The starting design is a 119-residue nanobody (VHH) directed at an oxidoreductase probably involved in sulfite reduction.

Target: MPEVITKDGAIKQDSWVVVSRPEDGESLNMPEQPALIPADLWLAGKEHFEGRDDIGVWFDSHDEPEILEGLVNELPLIAVNFPKFADGRGYSIARLLRERFGYENELRAIGDVLLDQLQFMKRCGFDSYALREDKDASKAARALNFFSQGYQAATDTDVPLFRRRAS

Starting design: QWQLVESGGGLVQAGGSLRLSCTASGFTISLYNMGWYRQTAGNEREWVAFIAPSGILFYADSVKGRFTISRDNAKNTVYLQMNSLKPEDTAVYYCAAKTVIRGIFTKYWGQGTPVTVSS

In silico complex, binder last:
């Protein structure tokens, strides 16, 4: 089960699986678990996915979120892939989803996501973060809490949340 | 004006094969979701297979492994190869082109080609 950090610094595990884009001429393999699929393939196969409320989408950095105009709030989870941590295109995608298209549900950063980017991602509208496998989720959760609480918080009150919470 | 013309339907014995064709005019098939629906009497049309503009394929569970969708962009034609046919595959098969603009889906239909699978 992948670990996900929320914008309030909690660590959760959920069953969402990121489904890779198939090669041209191949079919999309849908898992039984909740799945994030490429956004254009959700749009193409939308009728097939009716009746499931556990299908979300992901955008790669070069993808155009405009294809989902008018549809974004049908999705319980949208993820944005950062193929490299320095790639800024994912932030533009997040801004369009929140500001132009009015997305109100969970927005997740995936891919090359590093500890020092989480506060900026939070300000750009991301609600959760899937770190690279080699990063410490506990350190990331503490870093989010430190910056969100500022210096007004007592120095020993930065308590990371390690268990999934209902929300 | 947009047109979709299906061909290749007919009568076939169970276990047999048919290849359906759908030739489009008035638009370029590679820019749209192209695919097949089928309809039995008294029921709603059900989707069978689609090919996305990207070339990614979608199959209904009932036809996976037996049917293959493909396209020839030079001929502006979509194909459905139907193998190992069963009596429950009996239906009128419709070619469809699907587009979406600002969250509104529009489908363009062919006239349909009947397929009958005898036991």
């Amino acid at each position: 089960m992948p670990e996900v950090i929320t914008k309030d610094g909690a660590i959760k595990q959920d069953s969402w699986v990121v489904v890779s884009r198939p090669e041209d001429g191949e079919s999309l393999n849908m898992p039984e678990q909740p799945a994030l699929i490429p956004a254009d393939l959700w749009l193409a196969g939308k009728e097939h996915f009716e009746g499931r409320d556990d299908i979300g989408v992901w955008f790669d950095s070069h993808d155009e979120p405009e294809i989902l105009e008018g549809l974004v709030n049908e999705l319980p989870l949208i993820a944005v892939n950062f193929p490299k941590f320095a790639d800024g295109r994912g932030y533009s995608i997040a801004r369009l989803l929140r500001e132009r298209f009015g997305y109100e549900n969970e927005l997740r950063a995936i891919g090359d996501v590093l500890l020092d980017q989480l506060q900026f991602m939070k300000r750009c509208g991301f609600d959760s973060y899937a770190l690279r496998e080699d990063k410490d989720a506990s350190k990331a959760a503490r870093a989010l809490n430190f910056f969100s609480q500022g210096y007004q918080a007592a120095t020993d009150t930065d308590v990371p949340l390690f268990r999934r919470r209902a929300s | 004006q947009w047109q979709l013309v299906e061909s290749g339907g007919g009568l076939v014995q169970a276990g047999g094969s048919l290849r359906l064709s759908c030739t489009a005019s008035g638009f370029t098939i590679s820019l749209y979701n192209m695919g097949w629906y089928r309809q039995t009497a008294g029921n709603e049309r059900e989707w069978v297979a689609f090919i996305a503009p990207s070339g990614i394929l979608f199959y209904a569970d009932s036809v996976k492994g037996r049917f293959t969708i493909s396209r020839d962009n030079a001929k502006n034609t979509v194909y459905l190869q139907m193998n190992s046919l069963k009596p429950e595959d009996t239906a009128v098969y419709y070619c469809a082109a699907k587009t979406v603009i600002r969250g509104i889906f529009t489908k363009y239909w062919g006239q349909g080609t009947p397929v009958t699978v005898s036991s």

However plausible they look, all structures and binding effects here are predictions, not measurements. Numbering is sequential along each chain and follows no antibody scheme.

The binder's CDR2 pairs backbone to backbone with the target loop from Gly25 to Leu28, while its Ile56 and Phe58 rest against target Leu41. On the adjoining helical surface, target Glu47 takes a hydrogen bond from framework Tyr37 and salt bridges from CDR3 Lys98 and Lys107. CDR3 also reaches target Leu43, Lys46, Glu69 and Leu71.

## Variant 1: Gly55Asn

Gly55Asn in CDR2 ranks far higher than the starting design. Glycine offers only a backbone hydrogen bond to target Gly25. Asparagine keeps it and adds a side chain that lies against target Asp24 and hydrogen-bonds to it, which probably explains the gain. This variant becomes the current lead.

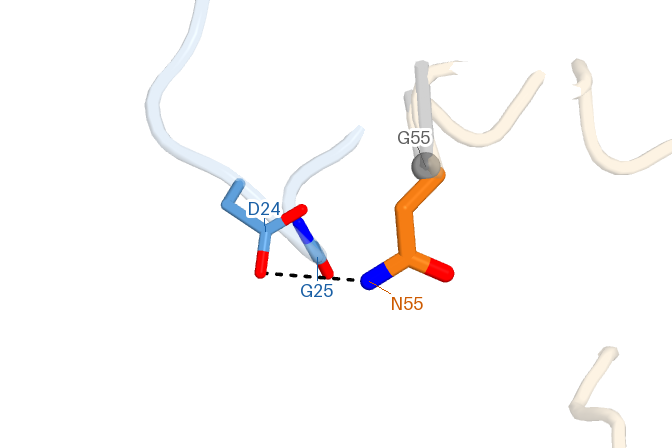
Gly55Asn beside target Asp24 and Gly25, with the old side chain in gray, the new in orange and target residues in blue. Each close-up shows one of several predicted models, with close polar atoms joined by dashes; a bond that most other predictions lack is treated as absent in the text.

## Variant 2: Ile56Trp and Phe105Gln

Ile56Trp with Phe105Gln is strongly disfavored by the calculation. In the current lead, Ile56 touches target Pro22 and Leu41, and CDR3 Phe105 covers target Leu43, Lys46 and Leu71. The variant cannot be placed reliably. Tryptophan may crowd the first patch, or glutamine may be too polar for the second.

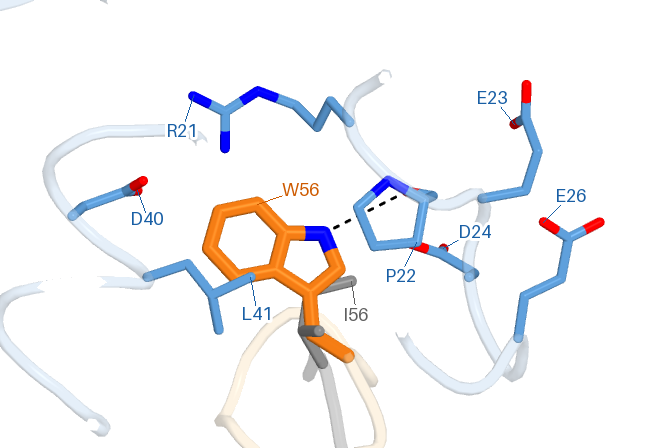
Ile56Trp among target residues including Pro22 and Leu41.

## Variant 3: Leu57Pro

Leu57Pro is predicted to impair binding severely. Binder Leu57 runs along the target loop, making backbone hydrogen bonds with its Glu26 and Leu28. Proline lacks an amide hydrogen and restricts the backbone, so it probably breaks this pairing; no dependable pose emerges.

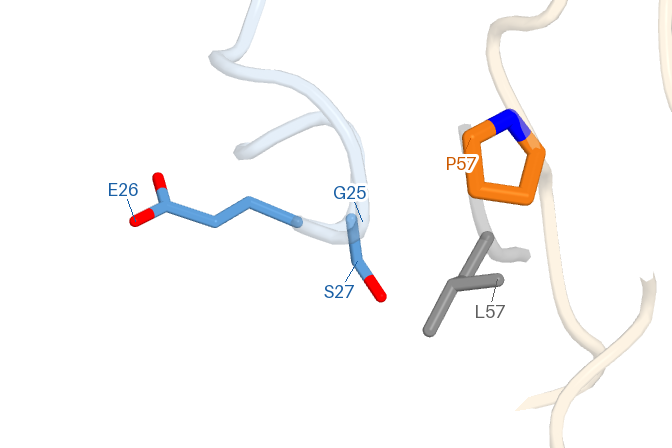
Leu57Pro beside target Gly25, Glu26 and Ser27.

## Variant 4: Ile56His and Leu57Arg

Together, Ile56His and Leu57Arg rank far lower than the current lead. Both replace aliphatic CDR2 side chains facing the target loop with polar ones. Lost nonpolar packing is a plausible cause, but the pose is uncertain and the two effects cannot be separated.

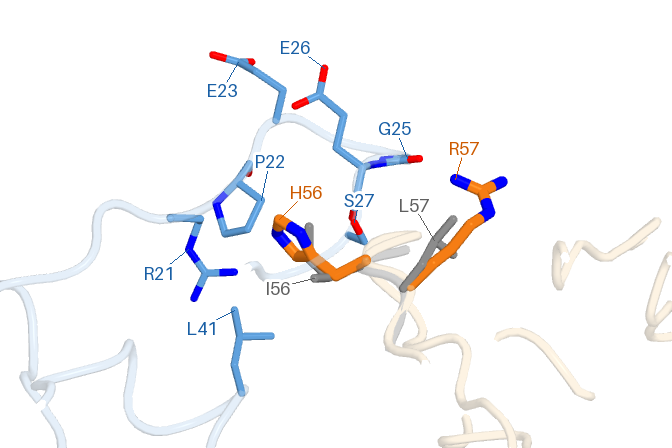
Ile56His and Leu57Arg, overlaid on the earlier pose, near target Pro22, Glu26, Ser27 and Leu41.

## Variant 5: Phe50His and Asn55Asp

By the score, Phe50His with Asn55Asp is greatly inferior. In the current lead's CDR2, Phe50 touches target His48 and Asn55 bonds to target Asp24. Aspartate could repel Asp24, and histidine offers less hydrophobic surface, though there is no trustworthy complex in which to check either idea.

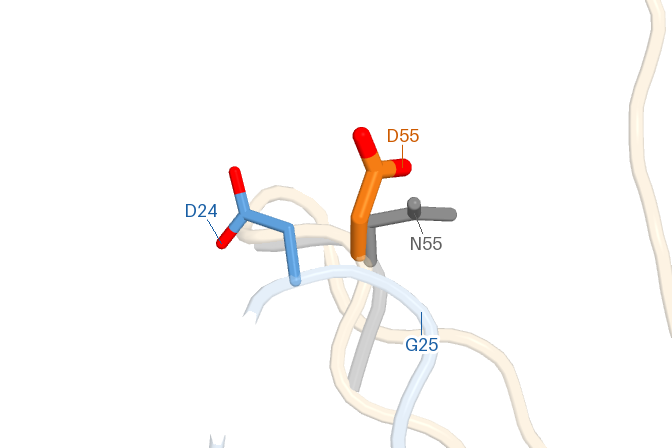
Asn55Asp next to target Asp24 and Gly25.

## Variant 6: Ile56Tyr and Val100Trp

The calculation heavily disfavors Ile56Tyr combined with Val100Trp. The current lead sets compact side chains on the target here, Ile56 against its Pro22 and Leu41, and Val100 against its Leu43. The aromatic replacements may be too bulky, and the variant finds no convincing placement.

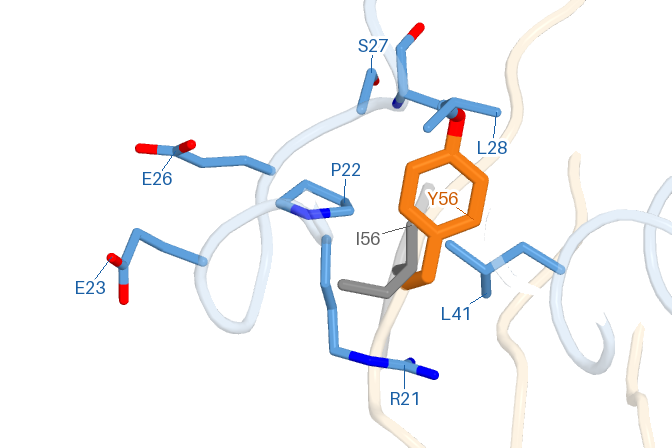
Ile56Tyr near target Pro22, Leu28 and Leu41.

## Variant 7: Asn55Thr

Asn55Thr ranks lower than the current lead. Threonine keeps the backbone pairing with target Gly25 and adds a hydrogen bond to that residue's backbone, but gives up the contacts with target Asp24. Reaching Asp24 appears to be worth more, and Asn55 stays.

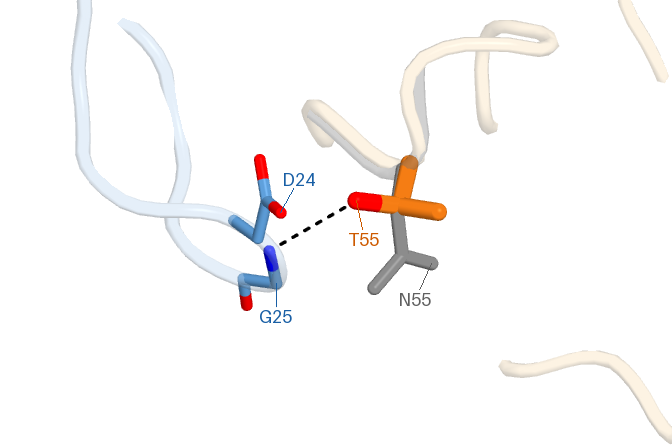
Asn55Thr alongside target Asp24 and Gly25.

## Variant 8: Phe58His and Val100Ile

Pairing Phe58His with Val100Ile is predicted to impair binding greatly. Binder Phe58 ordinarily sits among target Leu28, Leu41, Ala44 and Gly45, a nonpolar site that may suit histidine poorly. The larger isoleucine could also disturb the fit at target Leu43. Without a reliable pose, the cause remains open.

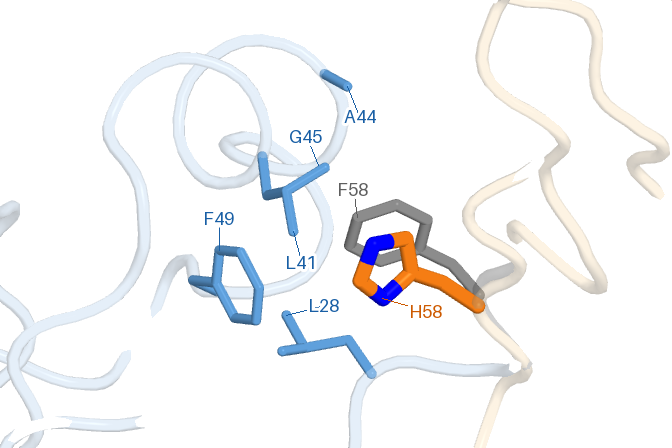
Phe58His, superimposed on the earlier pose, among target Leu28, Leu41, Ala44, Gly45 and Phe49.

## Variant 9: Asn33Thr and Val100Glu

Asn33Thr with Val100Glu is superior by the score. In CDR1, threonine touches target Ala44 as asparagine did. In CDR3, glutamate only grazes target Leu43 and its surroundings, and binder Gly103 loses its backbone bond to target Glu69. These contacts do not explain the gain. Both substitutions pass into the current lead.

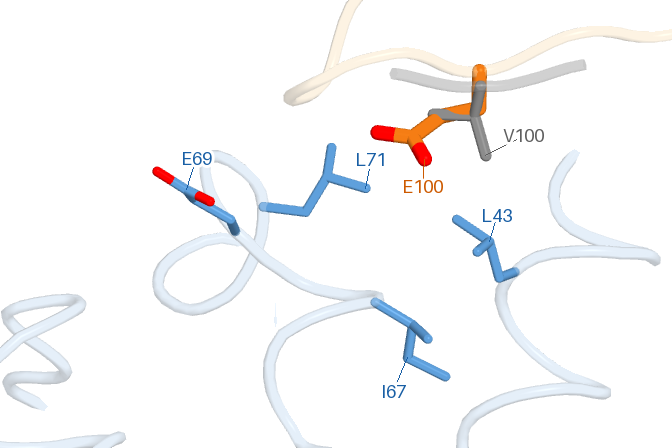
Val100Glu near target Leu43, Ile67, Glu69 and Leu71.

## Variant 10: Glu100Val and Arg102Lys

Glu100Val and Arg102Lys together are predicted to improve binding. Valine regains its packing against target Leu43, and lysine lies against target Glu69, which arginine only brushed. Binder Trp47, Phe50 and Phe58 also gain contacts on the helical surface. A closer overall fit may be responsible, though neither substitution is tested alone. The current lead now carries Thr33, Asn55, Val100 and Lys102.

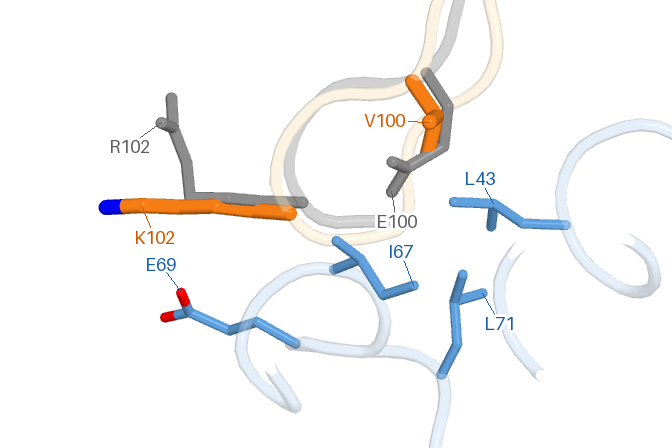
Glu100Val and Arg102Lys with target Leu43, Ile67, Glu69 and Leu71.

## Variant 11: Leu57Glu and Phe58Gln

With Leu57Glu and Phe58Gln, the design ranks far lower. Glutamate would bring negative charge to an already acidic target loop, while glutamine removes the ring that contacts target Leu28, Leu41 and Phe49. Either could account for the lack of a credible bound arrangement.

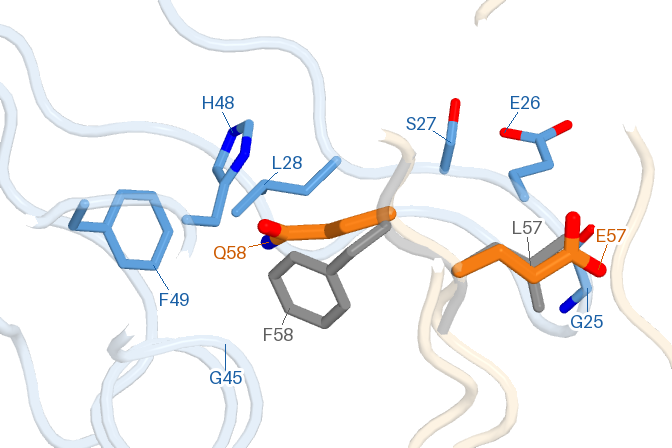
Leu57Glu and Phe58Gln, laid over the earlier pose, near target Glu26, Leu28, His48 and Phe49.

## Variant 12: Pro53Lys and Lys98Arg

Pro53Lys plus Lys98Arg is disfavored by the calculation. CDR2 position 53 makes no lasting target contact with either residue. Arginine preserves lysine's bonds to target Glu47 and Ala44 and also reaches the backbone of target Leu43. However, binder Thr33 and Phe50 lose contact with target Ala44 and Gly45, respectively, suggesting a less snug fit.

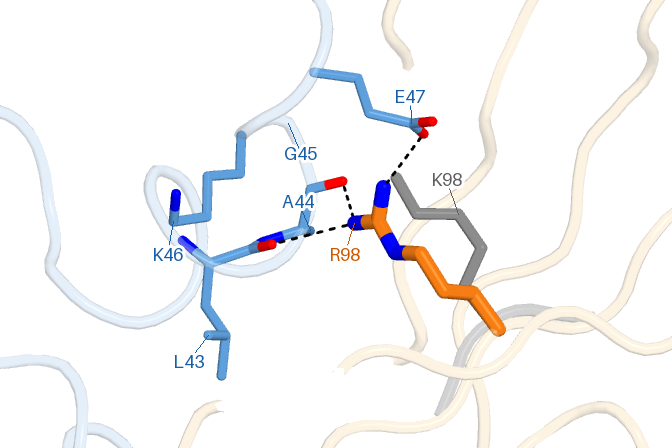
Lys98Arg beside target Leu43 through Glu47.

## Variant 13: Val100Trp and Lys102Arg

The score puts Val100Trp with Lys102Arg far below the current lead. Tryptophan touches target Leu43 and Leu71 and bonds to the backbone of target Ile67. Meanwhile, binder position 102 lets go of target Glu69, and binder Gly103 loses its bond to that residue. The large ring may be displacing CDR3.

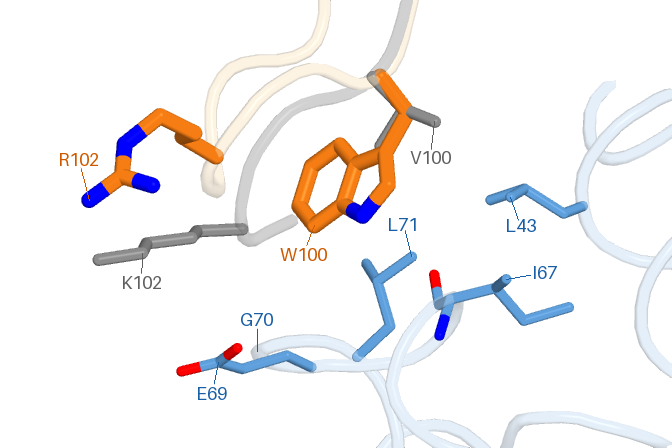
Val100Trp and Lys102Arg near target Leu43, Ile67, Glu69 and Leu71.

## Variant 14: Lys98Asp and Ile104Leu

Lys98Asp with Ile104Leu is predicted to impair binding. Aspartate replaces the salt bridge to target Glu47 with a nearby like charge and drops the hydrogen bond to target Ala44. This seems the likelier cause, since binder position 104 has no steady target contact before or after.

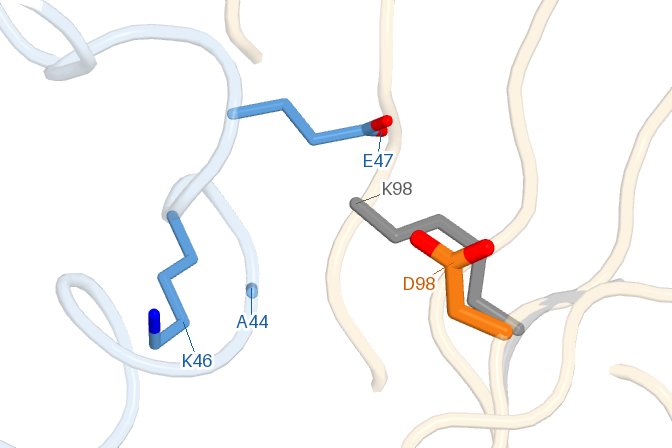
Lys98Asp near target Ala44, Lys46 and Glu47.

## Variant 15: Gly103Val and Phe105Asp

The CDR3 pair Gly103Val and Phe105Asp is inferior by the score. Valine trades the backbone bond with target Glu69 for packing against target Gly70 and Leu71. Aspartate gives up the ring's contacts with target Leu43, Lys46 and Leu71 and sits near target Glu47. Lost contacts and repulsion may both contribute.

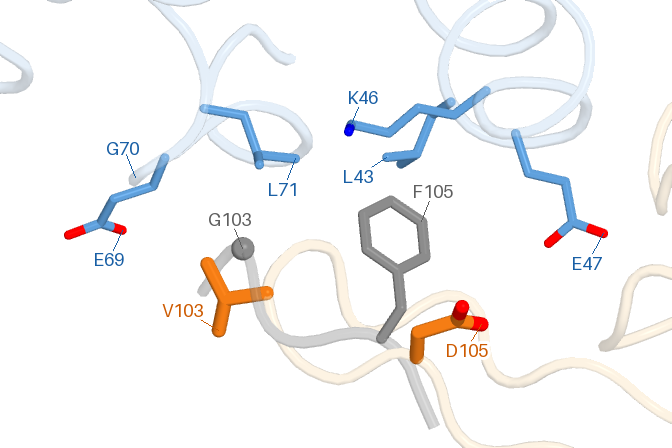
Gly103Val and Phe105Asp with target Leu43, Lys46, Glu47 and Glu69 through Leu71.

## Variant 16: Ile56Val and Lys102Arg

Ile56Val with Lys102Arg ranks about level with the current lead, which is retained. Valine still touches target Pro22 and Leu41, and arginine lies against target Glu69 as lysine does. The preserved contacts probably explain why this conservative pair is tolerated.

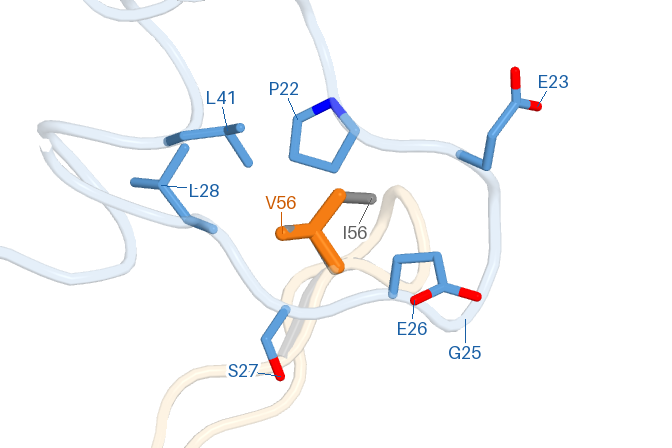
Ile56Val near target Pro22, Leu28 and Leu41.

## The final design and what the target wants

The best design overall is variant 10. It differs from the start by Asn33Thr, Gly55Asn and Arg102Lys, ranks far higher, and has a confidently predicted interface.

Final design: QWQLVESGGGLVQAGGSLRLSCTASGFTISLYTMGWYRQTAGNEREWVAFIAPSNILFYADSVKGRFTISRDNAKNTVYLQMNSLKPEDTAVYYCAAKTVIKGIFTKYWGQGTPVTVSS

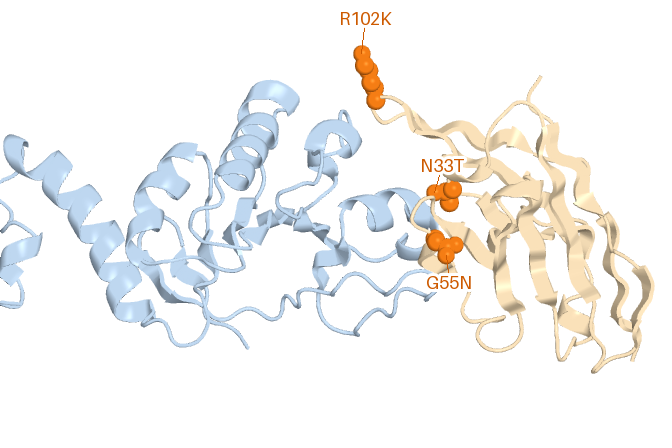
The final complex, with the target in pale blue, the binder in pale orange and side chains that differ from the start as orange spheres.

The predictions favor a CDR2 that pairs with the backbone of the target's acidic loop. Asparagine is the best residue tried at binder position 55, apparently because it reaches target Asp24. Beside it, the favored pattern is a compact aliphatic residue at 56, leucine at 57 and phenylalanine at 58, although most of that evidence comes from paired substitutions.

On the helical surface, the best model surrounds target Glu47 with binder Tyr37, Trp47, Phe50, Lys98 and Lys107, and sets Thr33 against target Ala44. Binder Val100 and Phe105 cover target Leu43, while a basic residue at 102 and the Gly103 backbone meet target Glu69. Position 100 need not be hydrophobic, since glutamate appears there in an improved variant.

The calculations argue against proline at binder position 57 and, less directly, against bulky aromatics at 56 or 100, polar replacements at 56 through 58, and acidic side chains at 55, 98 or 105, where they would face the target's own negative charges.